# Fitting an antibody Fv to the bS18 acetyltransferase of Neptunicella marina

A tryptophan on a β-strand is the landmark of this site, with hydrophobic and acidic side chains around it. It belongs to the target, the [ribosomal protein bS18]-alanine N-acetyltransferase of Neptunicella marina. All structures and binding effects described here are computed, and none comes from a laboratory measurement.

Target sequence: MSYANFLSCLSGKYFAFVAYQNEQLVGLYLAHQVLDELTLIEVGVAPEYRGKGYGKALMQHFEQQGVKRGAQQFWLEVRESNHIAIALYQSLDFSEIEIRKNYYPSENGHENAVVMSKFTF

Starting Fv: VH: QVQLVQSGAEVKKPGASVKVSCRASGYDFTEYPISWVRQAPGQGLEWMGWINPERGKADYSQKLQGRVTMTTDTSTNTVYMELRTLQSDDTAVYYCARLVGHPYFPGRFFAMDVWGQGTTVTVSS VL: DVVMTQSPLSLPVTLGQPASISCRSSQSLLDKYRRNLLNWFQQGPGQSPRRLIYKASRRFSGVPDRFSGSGSGTDFTLKISRVEAEDVGVYYCMQNFDERFTFGGGTKVEIK

Predicted complex (target, then binder):
């Protein structure tokens, strides 16, 4: 799986990569860096590639890029109902740190966000 | 190249006001708050307050509350600090400094990463 | 307000020798995200302060590796492993745990 750097359109504190397999879009992620901390803003796998380990590969690439850039701590937020993503992040040694009540819109009003973090050391 | 360039030295009498400017360049002005710090002759650094250019919201030290006002002009990427009712102990070098923080967690600033050259304000009778 | 206390106030050092500066806070600077919210600055004679260390131990880009920060909670240390002529000046710690930042009183490093 190959990765292409997507140039930041806002500032040098963002970076993004798009992943391809056989010239087909597999997924992408967008990250934000402040000093030695990185936040995963977006991560997504194209529908036809879901359930095949590409989400883990994207996260591993994000972490490798973060370490290369001097990150010592990673952050993300995820819908509380997204059990698949939470399990993935936990398998990569992210820990739940905090719940943000009613953070995300949903069909029945709002949904909580789980804030997760991982140290690189 | 990120820079903060301040207005020139001022000499004031007690009871007057001073307005010091700090012009930012080399970065997106609205993404970083500016802090003001002063240093009296032979003394240490004293934090005065900060202003967020995006929302125009400011917070001031307790000591200076009511005497200091900070404003921004986003068309010129400039922050202004006005200190009113000057007294002799307001004689100092006044610095602006850019604040760096975590954008996704409230109100947490890690560092003052870029400093202006300083503006000497002398208050003498 | 959080009170920051530095020692010593003056530190004469021989070129090439180590220097150690202490900073103590009146309350813990360790936040709920496991970050020690303490900065170090250096101010050369006649100069603006400049950044050295954030989060107690992290060097800013361009800061020589002879500078190191350590400590957690209330007790922090800045060390210079081999003092050079350009290291003279006043060193300040600053807490950014509280929204109203406070500085230590400063430590003057000079060559004897």
């Amino acid at each position: 799986m190959s990765y292409a750097n997507f140039l930041s359109c806002l500032s040098g504190k963002y970076f993004a990569f798009v992943a391809y397999q056989n010239e087909q879009l597999v997924g992408l992620y967008l990250a934000h860096q402040v000093l030695d901390e990185l936040t995963l803003i977006e991560v997504g796998v194209a529908p036809e590639y879901r359930g095949k380990g590409y989400g883990k590969a994207l996260m591993q690439h994000f972490e490798q890029q973060g370490v290369k850039r001097g990150a010592q701590q990673f952050w993300l937020e995820v819908r509380e109902s997204n059990h698949i993503a939470i399990a993935l992040y936990q398998s990569l040694d992210f820990s739940e740190i905090e719940i943000r009540k009613n953070y995300y819109p949903s069909e029945n009003g709002h949904e909580n966000a789980v804030v997760m973090s991982k140290f690189t050391f | 190249q990120v820079q903060l360039v301040q207005s020139g030295a001022e000499v004031k009498k007690p009871g007057a006001s001073v307005k010091v400017s700090c012009r930012a360049s080399g970065y997106d002005f609205t993404e970083y708050p500016i802090s003001w710090v002063r240093q009296a002759p032979g003394q240490g650094l004293e934090w005065m307050g900060w202003i967020n250019p995006e929302r125009g919201k400011a917070d001031y030290s307790q000591k200076l509350q009511g005497r200091v006002t900070m404003t921004t002009d986003t068309s010129t990427n400039t922050v202004y600090m006005e200190l009113r009712t000057l007294q002799s102990d307001d004689t100092a070098v006044y610095y602006c400094a850019r604040l760096v923080g975590h954008p996704y967690f409230p109100g947490r600033f890690f560092a003052m990463d870029v400093w202006g050259q300083g503006t000497t304000v002398t208050v003498s009778s | 307000d959080v009170v920051m206390t530095q020692s010593p106030l003056s530190l004469p050092v021989t070129l090439g020798q180590p220097a150690s500066i202490s900073c103590r806070s009146s309350q813990s600077l360790l936040d709920k995200y496991r970050r020690n919210l303490l900065n170090w600055f250096q101010q050369g004679p006649g100069q603006s302060p400049r950044r050295l260390i954030y989060k107690a131990s992290r060097r800013f880009s361009g800061v020589p590796d002879r500078f190191s920060g350590s400590g957690s909670g209330t007790d922090f240390t800045l060390k210079i492993s081999r003092v050079e002529a350009e290291d003279v000046g006043v060193y300040y710690c600053m807490q950014n745990f509280d929204e109203r930042f406070t500085f230590g009183g400063g430590t003057k490093v000079e060559i004897k």

H: and L: mark the antibody's heavy and light chains, each numbered sequentially rather than by an antibody scheme. Residues without a prefix belong to the target.

At the start, CDR-H3 and CDR-L1 share the tryptophan, Trp75. Basic light-chain residues pair with Asp36, Glu37 and Glu98, while CDR-H1 reaches Lys13. Each round modifies the current lead, initially this Fv, and is compared with it.

## Round 1

With H:Tyr32Arg, H:Phe110His, L:Tyr33Phe and L:Arg34Thr, predicted binding is weaker. H:Arg32 brings positive charge near Lys13, and H:His110 gives up the phenylalanine's contact with Leu35 and Glu37. In CDR-L1, L:Phe33 stays against Trp75 and Ile97 and gains a backbone hydrogen bond with Gln73, but loses the bond to Glu98. L:Thr34 only grazes Phe119. Any of these could contribute.

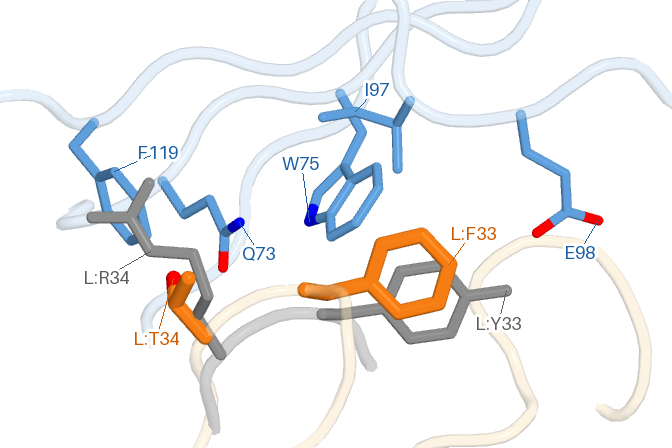
L:Tyr33Phe and L:Arg34Thr near Gln73, Trp75, Ile97, Glu98 and Phe119, with old side chains gray, new ones orange and target residues blue. Throughout, dashed lines are the polar contacts of just the one model drawn; only those that persist from model to model count as bonds in the text.

## Round 2

H:Tyr32Gly, H:Tyr104Val, L:Tyr54Arg and L:Phe60Tyr together weaken predicted binding. At framework position L:54, arginine trades a hydrogen bond to the Asp36 backbone for a salt bridge, while L:Tyr60 in CDR-L2 slips back from Leu35. H:Gly32 loses a faint touch on Lys13, and H:Val104 keeps the backbone bond with Arg100. A poorer fit around Leu35 and Asp36 may outweigh the extra contacts CDR-H3 makes.

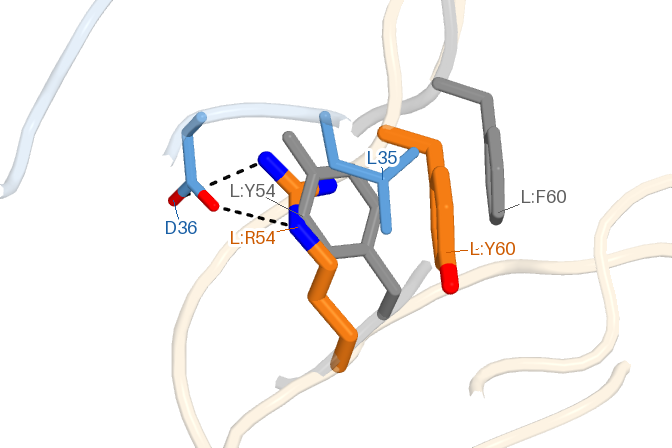
L:Tyr54Arg and L:Phe60Tyr beside Leu35 and Asp36.

## Round 3

H:Glu31Ile and L:Tyr33Met leave predicted binding about the same. The first removes a CDR-H1 salt bridge with Lys13. The second drops the hydrogen bond to Glu98, though methionine still covers Trp75 and Ile97. Neither polar contact appears essential here, and the starting Fv remains the current lead.

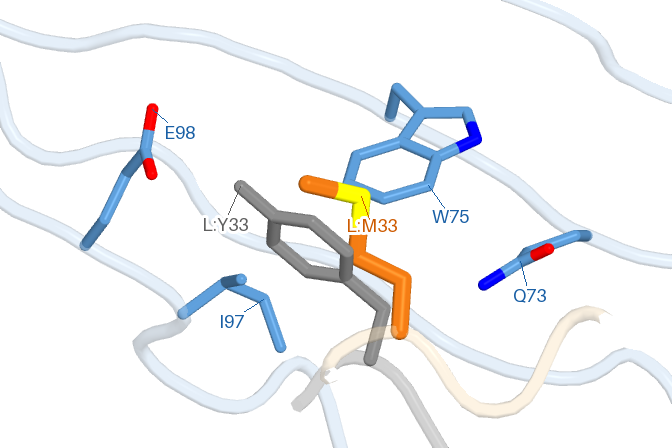
L:Tyr33Met with Gln73, Trp75, Ile97 and Glu98.

## Round 4

The CDR-H3 pair H:Gly101Tyr and H:His102Asn gives stronger predicted binding. H:Tyr101 only brushes Val34, as glycine did. H:Asn102 exchanges the histidine's contact with Trp75 for a hydrogen bond to Glu37, and H:Tyr32 settles against Lys13. The new bond or a reshaped loop could be responsible. Both substitutions enter the current lead.

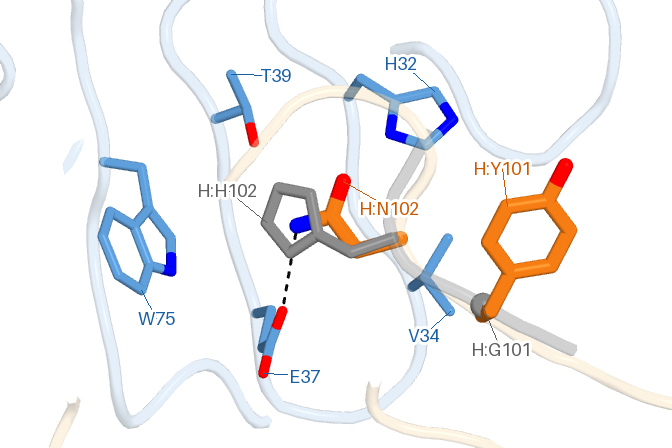
H:His102Asn and H:Gly101Tyr among His32, Val34, Glu37, Thr39 and Trp75.

## Round 5

Predicted binding is weaker with H:Pro103Leu and L:Lys55Arg. In CDR-L2, arginine keeps the salt bridges to Asp36 and Glu37 and adds a hydrogen bond to Gln73, but fits less snugly than lysine. H:Leu103 loses the proline's contact with His32. H:Asn102 also parts from Glu37 and H:Tyr104 from Thr39, suggesting that CDR-H3 has shifted.

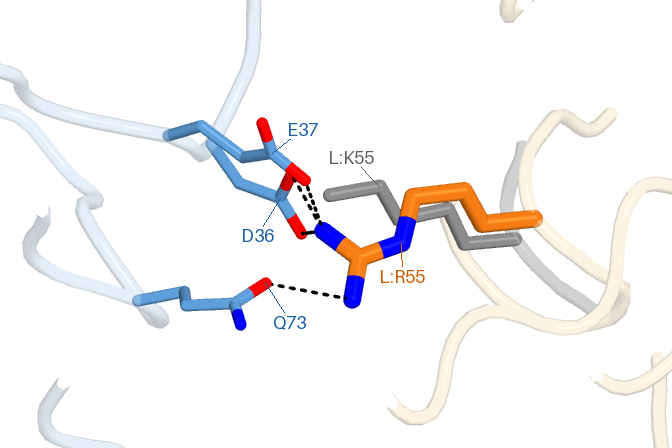
L:Lys55Arg with Asp36, Glu37 and Gln73.

## Round 6

H:Tyr104Leu alone makes little difference to predicted binding. The tyrosine hydrogen-bonds to Tyr14 and lies across His32, Thr39 and Ile41. Leucine retains only His32 and Thr39, and H:Pro103 leaves His32. A smaller hydrophobic side chain seems sufficient here, but the substitution is not kept.

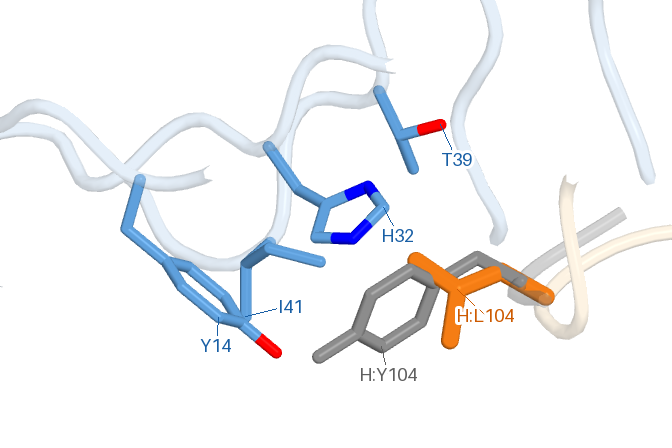
H:Tyr104Leu with Tyr14, His32, Thr39 and Ile41.

## Round 7

After H:Phe105Asn and L:Lys32Arg, predicted binding is essentially unchanged. The phenylalanine spans Thr39, Trp75, Leu76, Glu77 and Val115. Asparagine keeps only Trp75 but hydrogen-bonds to Glu37. In CDR-L1, arginine turns a marginal contact with Glu98 into a salt bridge. Polar gains may be offsetting the lost hydrophobic cover.

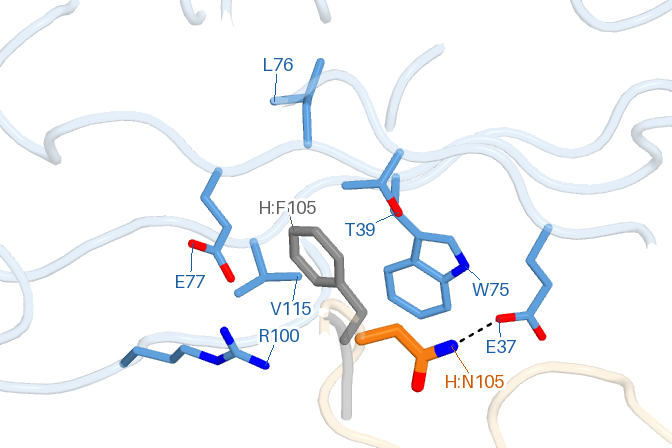
H:Phe105Asn with Glu37, Thr39, Trp75, Leu76, Glu77, Arg100 and Val115.

## Round 8

Combining H:Tyr104Pro with H:Pro106Phe makes predicted binding weaker. H:Pro104 abandons the tyrosine's contacts and merely skims Arg100. H:Phe106 lies on Thr39, Trp75, Leu76 and Val115, whereas the old proline touched Glu98, and H:Phe105 leaves Trp75. Moving a proline probably rearranges the loop, so that one phenylalanine largely takes over another's surface.

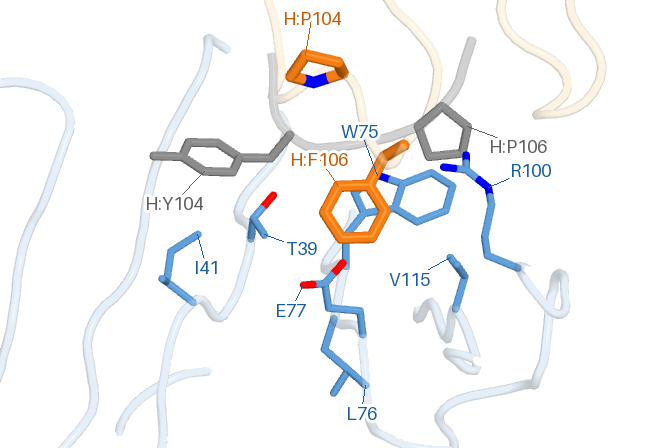
H:Pro106Phe and H:Tyr104Pro with Thr39, Ile41, Trp75, Leu76, Glu77, Arg100 and Val115.

## Round 9

L:Tyr54Lys on its own leaves predicted binding much weaker. Lysine still touches Leu35 and Asp36, but replaces the hydrogen bond to the Asp36 backbone with a salt bridge. Other contacts reshuffle, with H:Phe110 taking over from H:Phe109 at Leu35. Since L:Lys55 and L:Arg58 already pair with Asp36, another positive charge probably offers less than the tyrosine's ring and hydroxyl. Arginine makes the same trade in round 2.

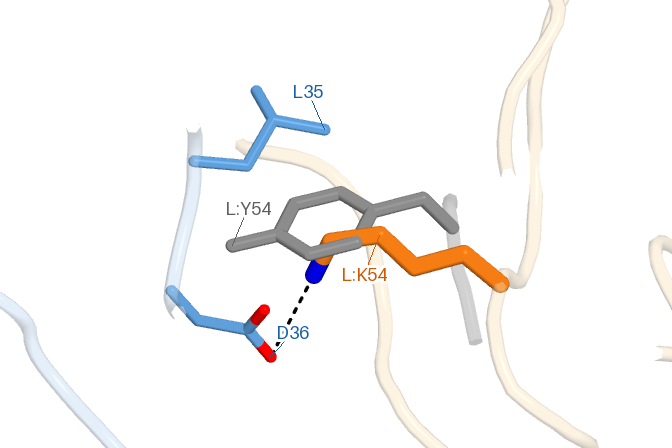
L:Tyr54Lys beside Leu35 and Asp36.

## Round 10

With H:Asn102Asp and L:Tyr54Phe, the result is weaker predicted binding. H:Asp102 rests against Val34 and places a negative charge near Glu37, where asparagine donated a hydrogen bond. L:Phe54 keeps the ring against Leu35 and Asp36 but has no hydroxyl for the Asp36 backbone. Both are plausible costs, and this round cannot separate them.

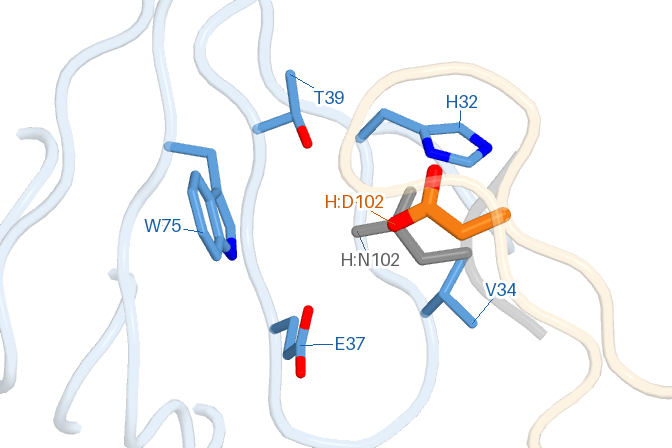
H:Asn102Asp among His32, Val34, Glu37, Thr39 and Trp75.

## Round 11

Pairing H:Asn102Asp with L:Arg58Lys weakens predicted binding. In CDR-L2, lysine preserves the Asp36 salt bridge and Gln72 hydrogen bond, but not arginine's close fit against these residues and Phe121. H:Glu31 loses its salt bridge to Lys13. Aspartate again crowds Glu37, making charge repulsion the shared suspect in this round and the previous one.

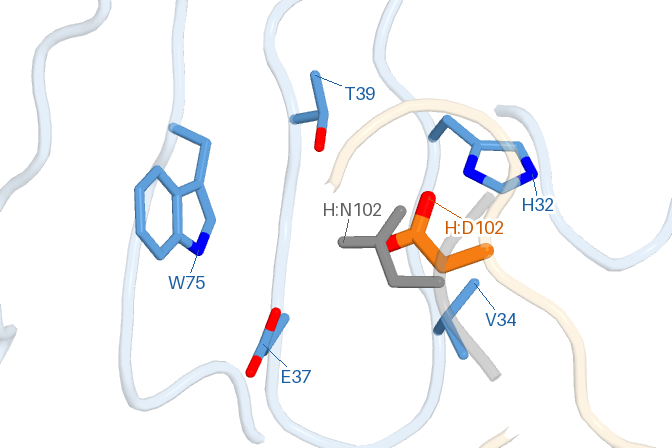
H:Asn102Asp with His32, Val34, Glu37, Thr39 and Trp75.

## Round 12

Predicted binding holds roughly level with H:Tyr32Asp, H:Pro103Arg, H:Tyr104Leu and L:Arg58Lys. H:Asp32 forms a salt bridge with Lys13, and L:Lys58 keeps the bonds to Asp36 and Gln72. H:Arg103 finds no lasting partner in place of His32, while H:Leu104 holds only His32 and Ile41. Gains and losses may cancel, and the current lead stands.

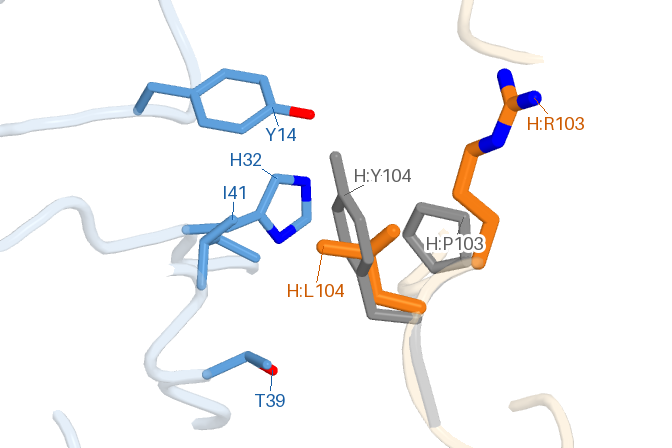
H:Tyr104Leu and H:Pro103Arg with Tyr14, His32, Thr39 and Ile41.

## Round 13

H:Tyr101Lys, H:Tyr104Phe, H:Phe105Tyr and H:Phe109Asn, all in CDR-H3, yield weaker predicted binding. H:Lys101 stays peripheral, and H:Phe104 keeps the tyrosine's neighbors without its hydrogen bond to Tyr14. H:Tyr105 retains Trp75 and Val115 but shifts from Thr39, Leu76 and Glu77 toward Arg100. H:Asn109 lets go of Leu35. Reduced hydrophobic cover is one possible cause.

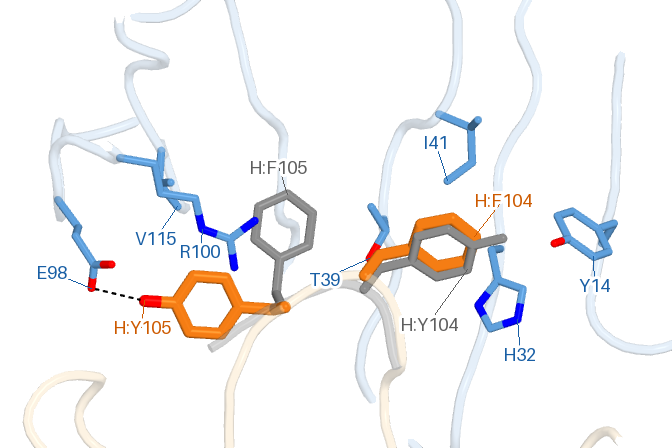
H:Phe105Tyr and H:Tyr104Phe with Tyr14, His32, Thr39, Ile41, Glu98, Arg100 and Val115.

## Round 14

H:Asn102Thr has no clear effect on predicted binding, and asparagine stays. Threonine gives up the Glu37 hydrogen bond and leans on Val34, so that bond seems replaceable. Aspartate makes the same Val34 contact in rounds 10 and 11, which strengthens the suspicion that its charge is the problem.

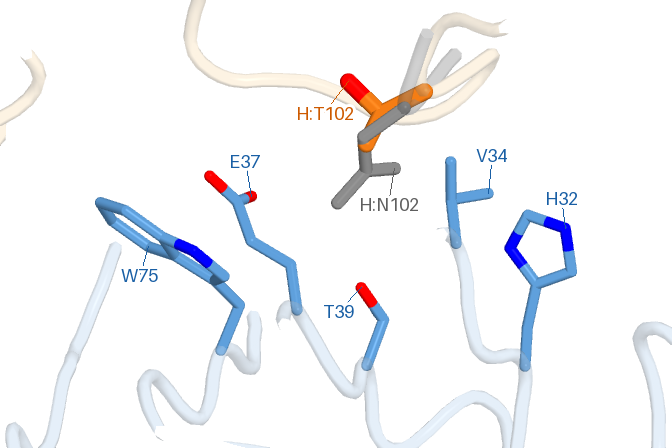
H:Asn102Thr among His32, Val34, Glu37, Thr39 and Trp75.

## Round 15

With H:Pro103Val, H:Tyr104Leu, H:Phe110Leu and L:Arg58Lys, predicted binding is stronger. H:Val103 covers both His32 and Thr39. H:Leu104 moves off Tyr14, His32 and Ile41 to lie against Thr39, Trp75, Leu76 and Glu77, with a backbone hydrogen bond to Arg100. H:Leu110 meets Leu35 and Glu37, where the phenylalanine had become detached, and L:Lys58 keeps the bonds to Asp36 and Gln72.

H:Tyr104Leu alone is neutral in round 6, so its new placement probably depends on the accompanying substitutions. No single one can be credited, and all four join the current lead.

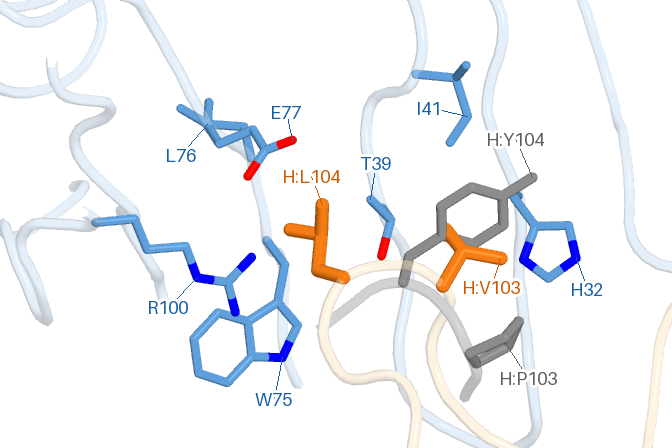
H:Tyr104Leu and H:Pro103Val with His32, Thr39, Ile41, Trp75, Leu76, Glu77 and Arg100.

## Round 16

H:Tyr32Trp leaves predicted binding much as it was. The tyrosine now lies against Lys13 and hydrogen-bonds to the target's His32. Tryptophan keeps Lys13 and reaches Val34 but loses that bond, apparently an even trade. It is not adopted.

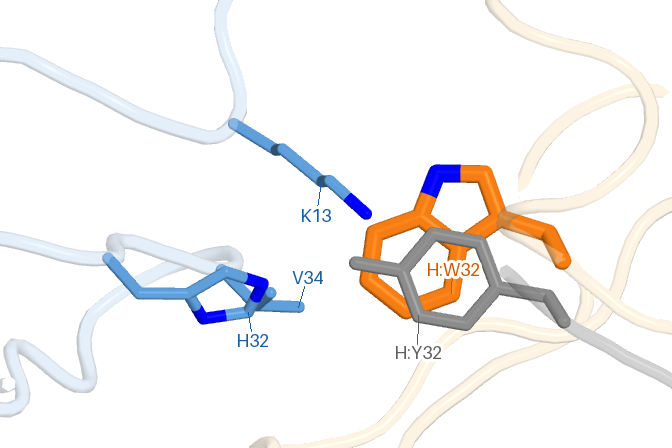
H:Tyr32Trp with Lys13, His32 and Val34.

## Round 17

H:Tyr32Asp by itself gives stronger predicted binding and is kept. Aspartate replaces the ring's contact with Lys13 by a salt bridge and drops the hydrogen bond to His32, while H:Glu31 switches from His32 to Ser11. Charge pairing is the likely benefit, especially as H:Glu31 has not paired with Lys13 since round 15. In round 12, the other substitutions or the different lead may mask this gain.

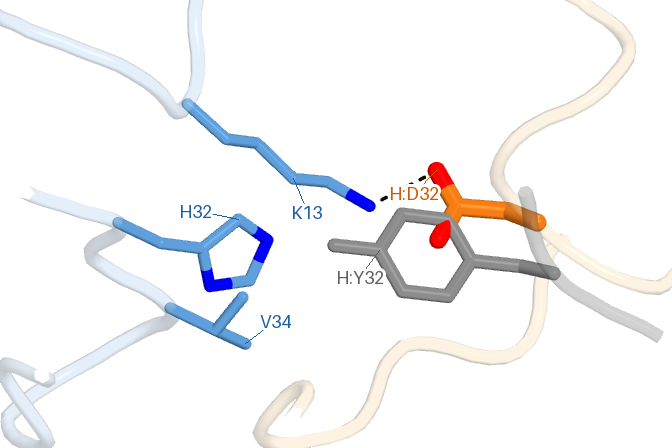
H:Tyr32Asp with Lys13, His32 and Val34.

## What the target wants

The best design carries H:Tyr32Asp, H:Gly101Tyr, H:His102Asn, H:Pro103Val, H:Tyr104Leu, H:Phe110Leu and L:Arg58Lys. Its predicted binding is much stronger than that of the starting Fv, and its interface is modelled with confidence.

Final Fv: VH: QVQLVQSGAEVKKPGASVKVSCRASGYDFTEDPISWVRQAPGQGLEWMGWINPERGKADYSQKLQGRVTMTTDTSTNTVYMELRTLQSDDTAVYYCARLVYNVLFPGRFLAMDVWGQGTTVTVSS VL: DVVMTQSPLSLPVTLGQPASISCRSSQSLLDKYRRNLLNWFQQGPGQSPRRLIYKASKRFSGVPDRFSGSGSGTDFTLKISRVEAEDVGVYYCMQNFDERFTFGGGTKVEIK

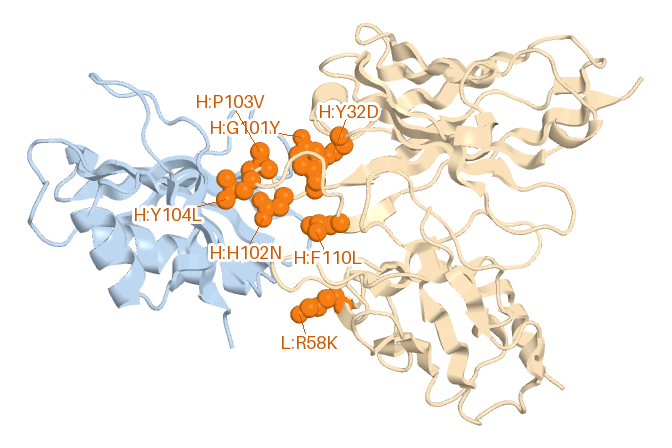
The final complex, with the target pale blue, the binder pale orange and side chains that differ from the start as orange spheres.

The predictions favor hydrophobic cover across the strands around Trp75. H:Leu104, H:Phe105 and L:Tyr33 surround the tryptophan, and H:Val103 extends the cover to His32 and Thr39. Nearby, H:Val100 meets Val34, while H:Leu110 and L:Phe60 meet Leu35. Placement seems to matter more than ring size.

At the Leu35–Asp36 loop they favor tyrosine at L:54, the position with the clearest evidence: lysine alone is very costly, and both other replacements occur in weaker designs. Basic side chains at L:32, L:35, L:55 and L:58 complement Glu98, Glu37 and Asp36, although their individual contributions are not isolated. Lys13 prefers an acid at H:32, and H:102 suits a neutral polar residue, asparagine or threonine.

The predictions argue against like charges, whether aspartate at H:102 beside Glu37 or arginine at H:32 beside Lys13, though neither is tested alone. Above all, they argue against giving up the L:54 tyrosine for another salt bridge to Asp36.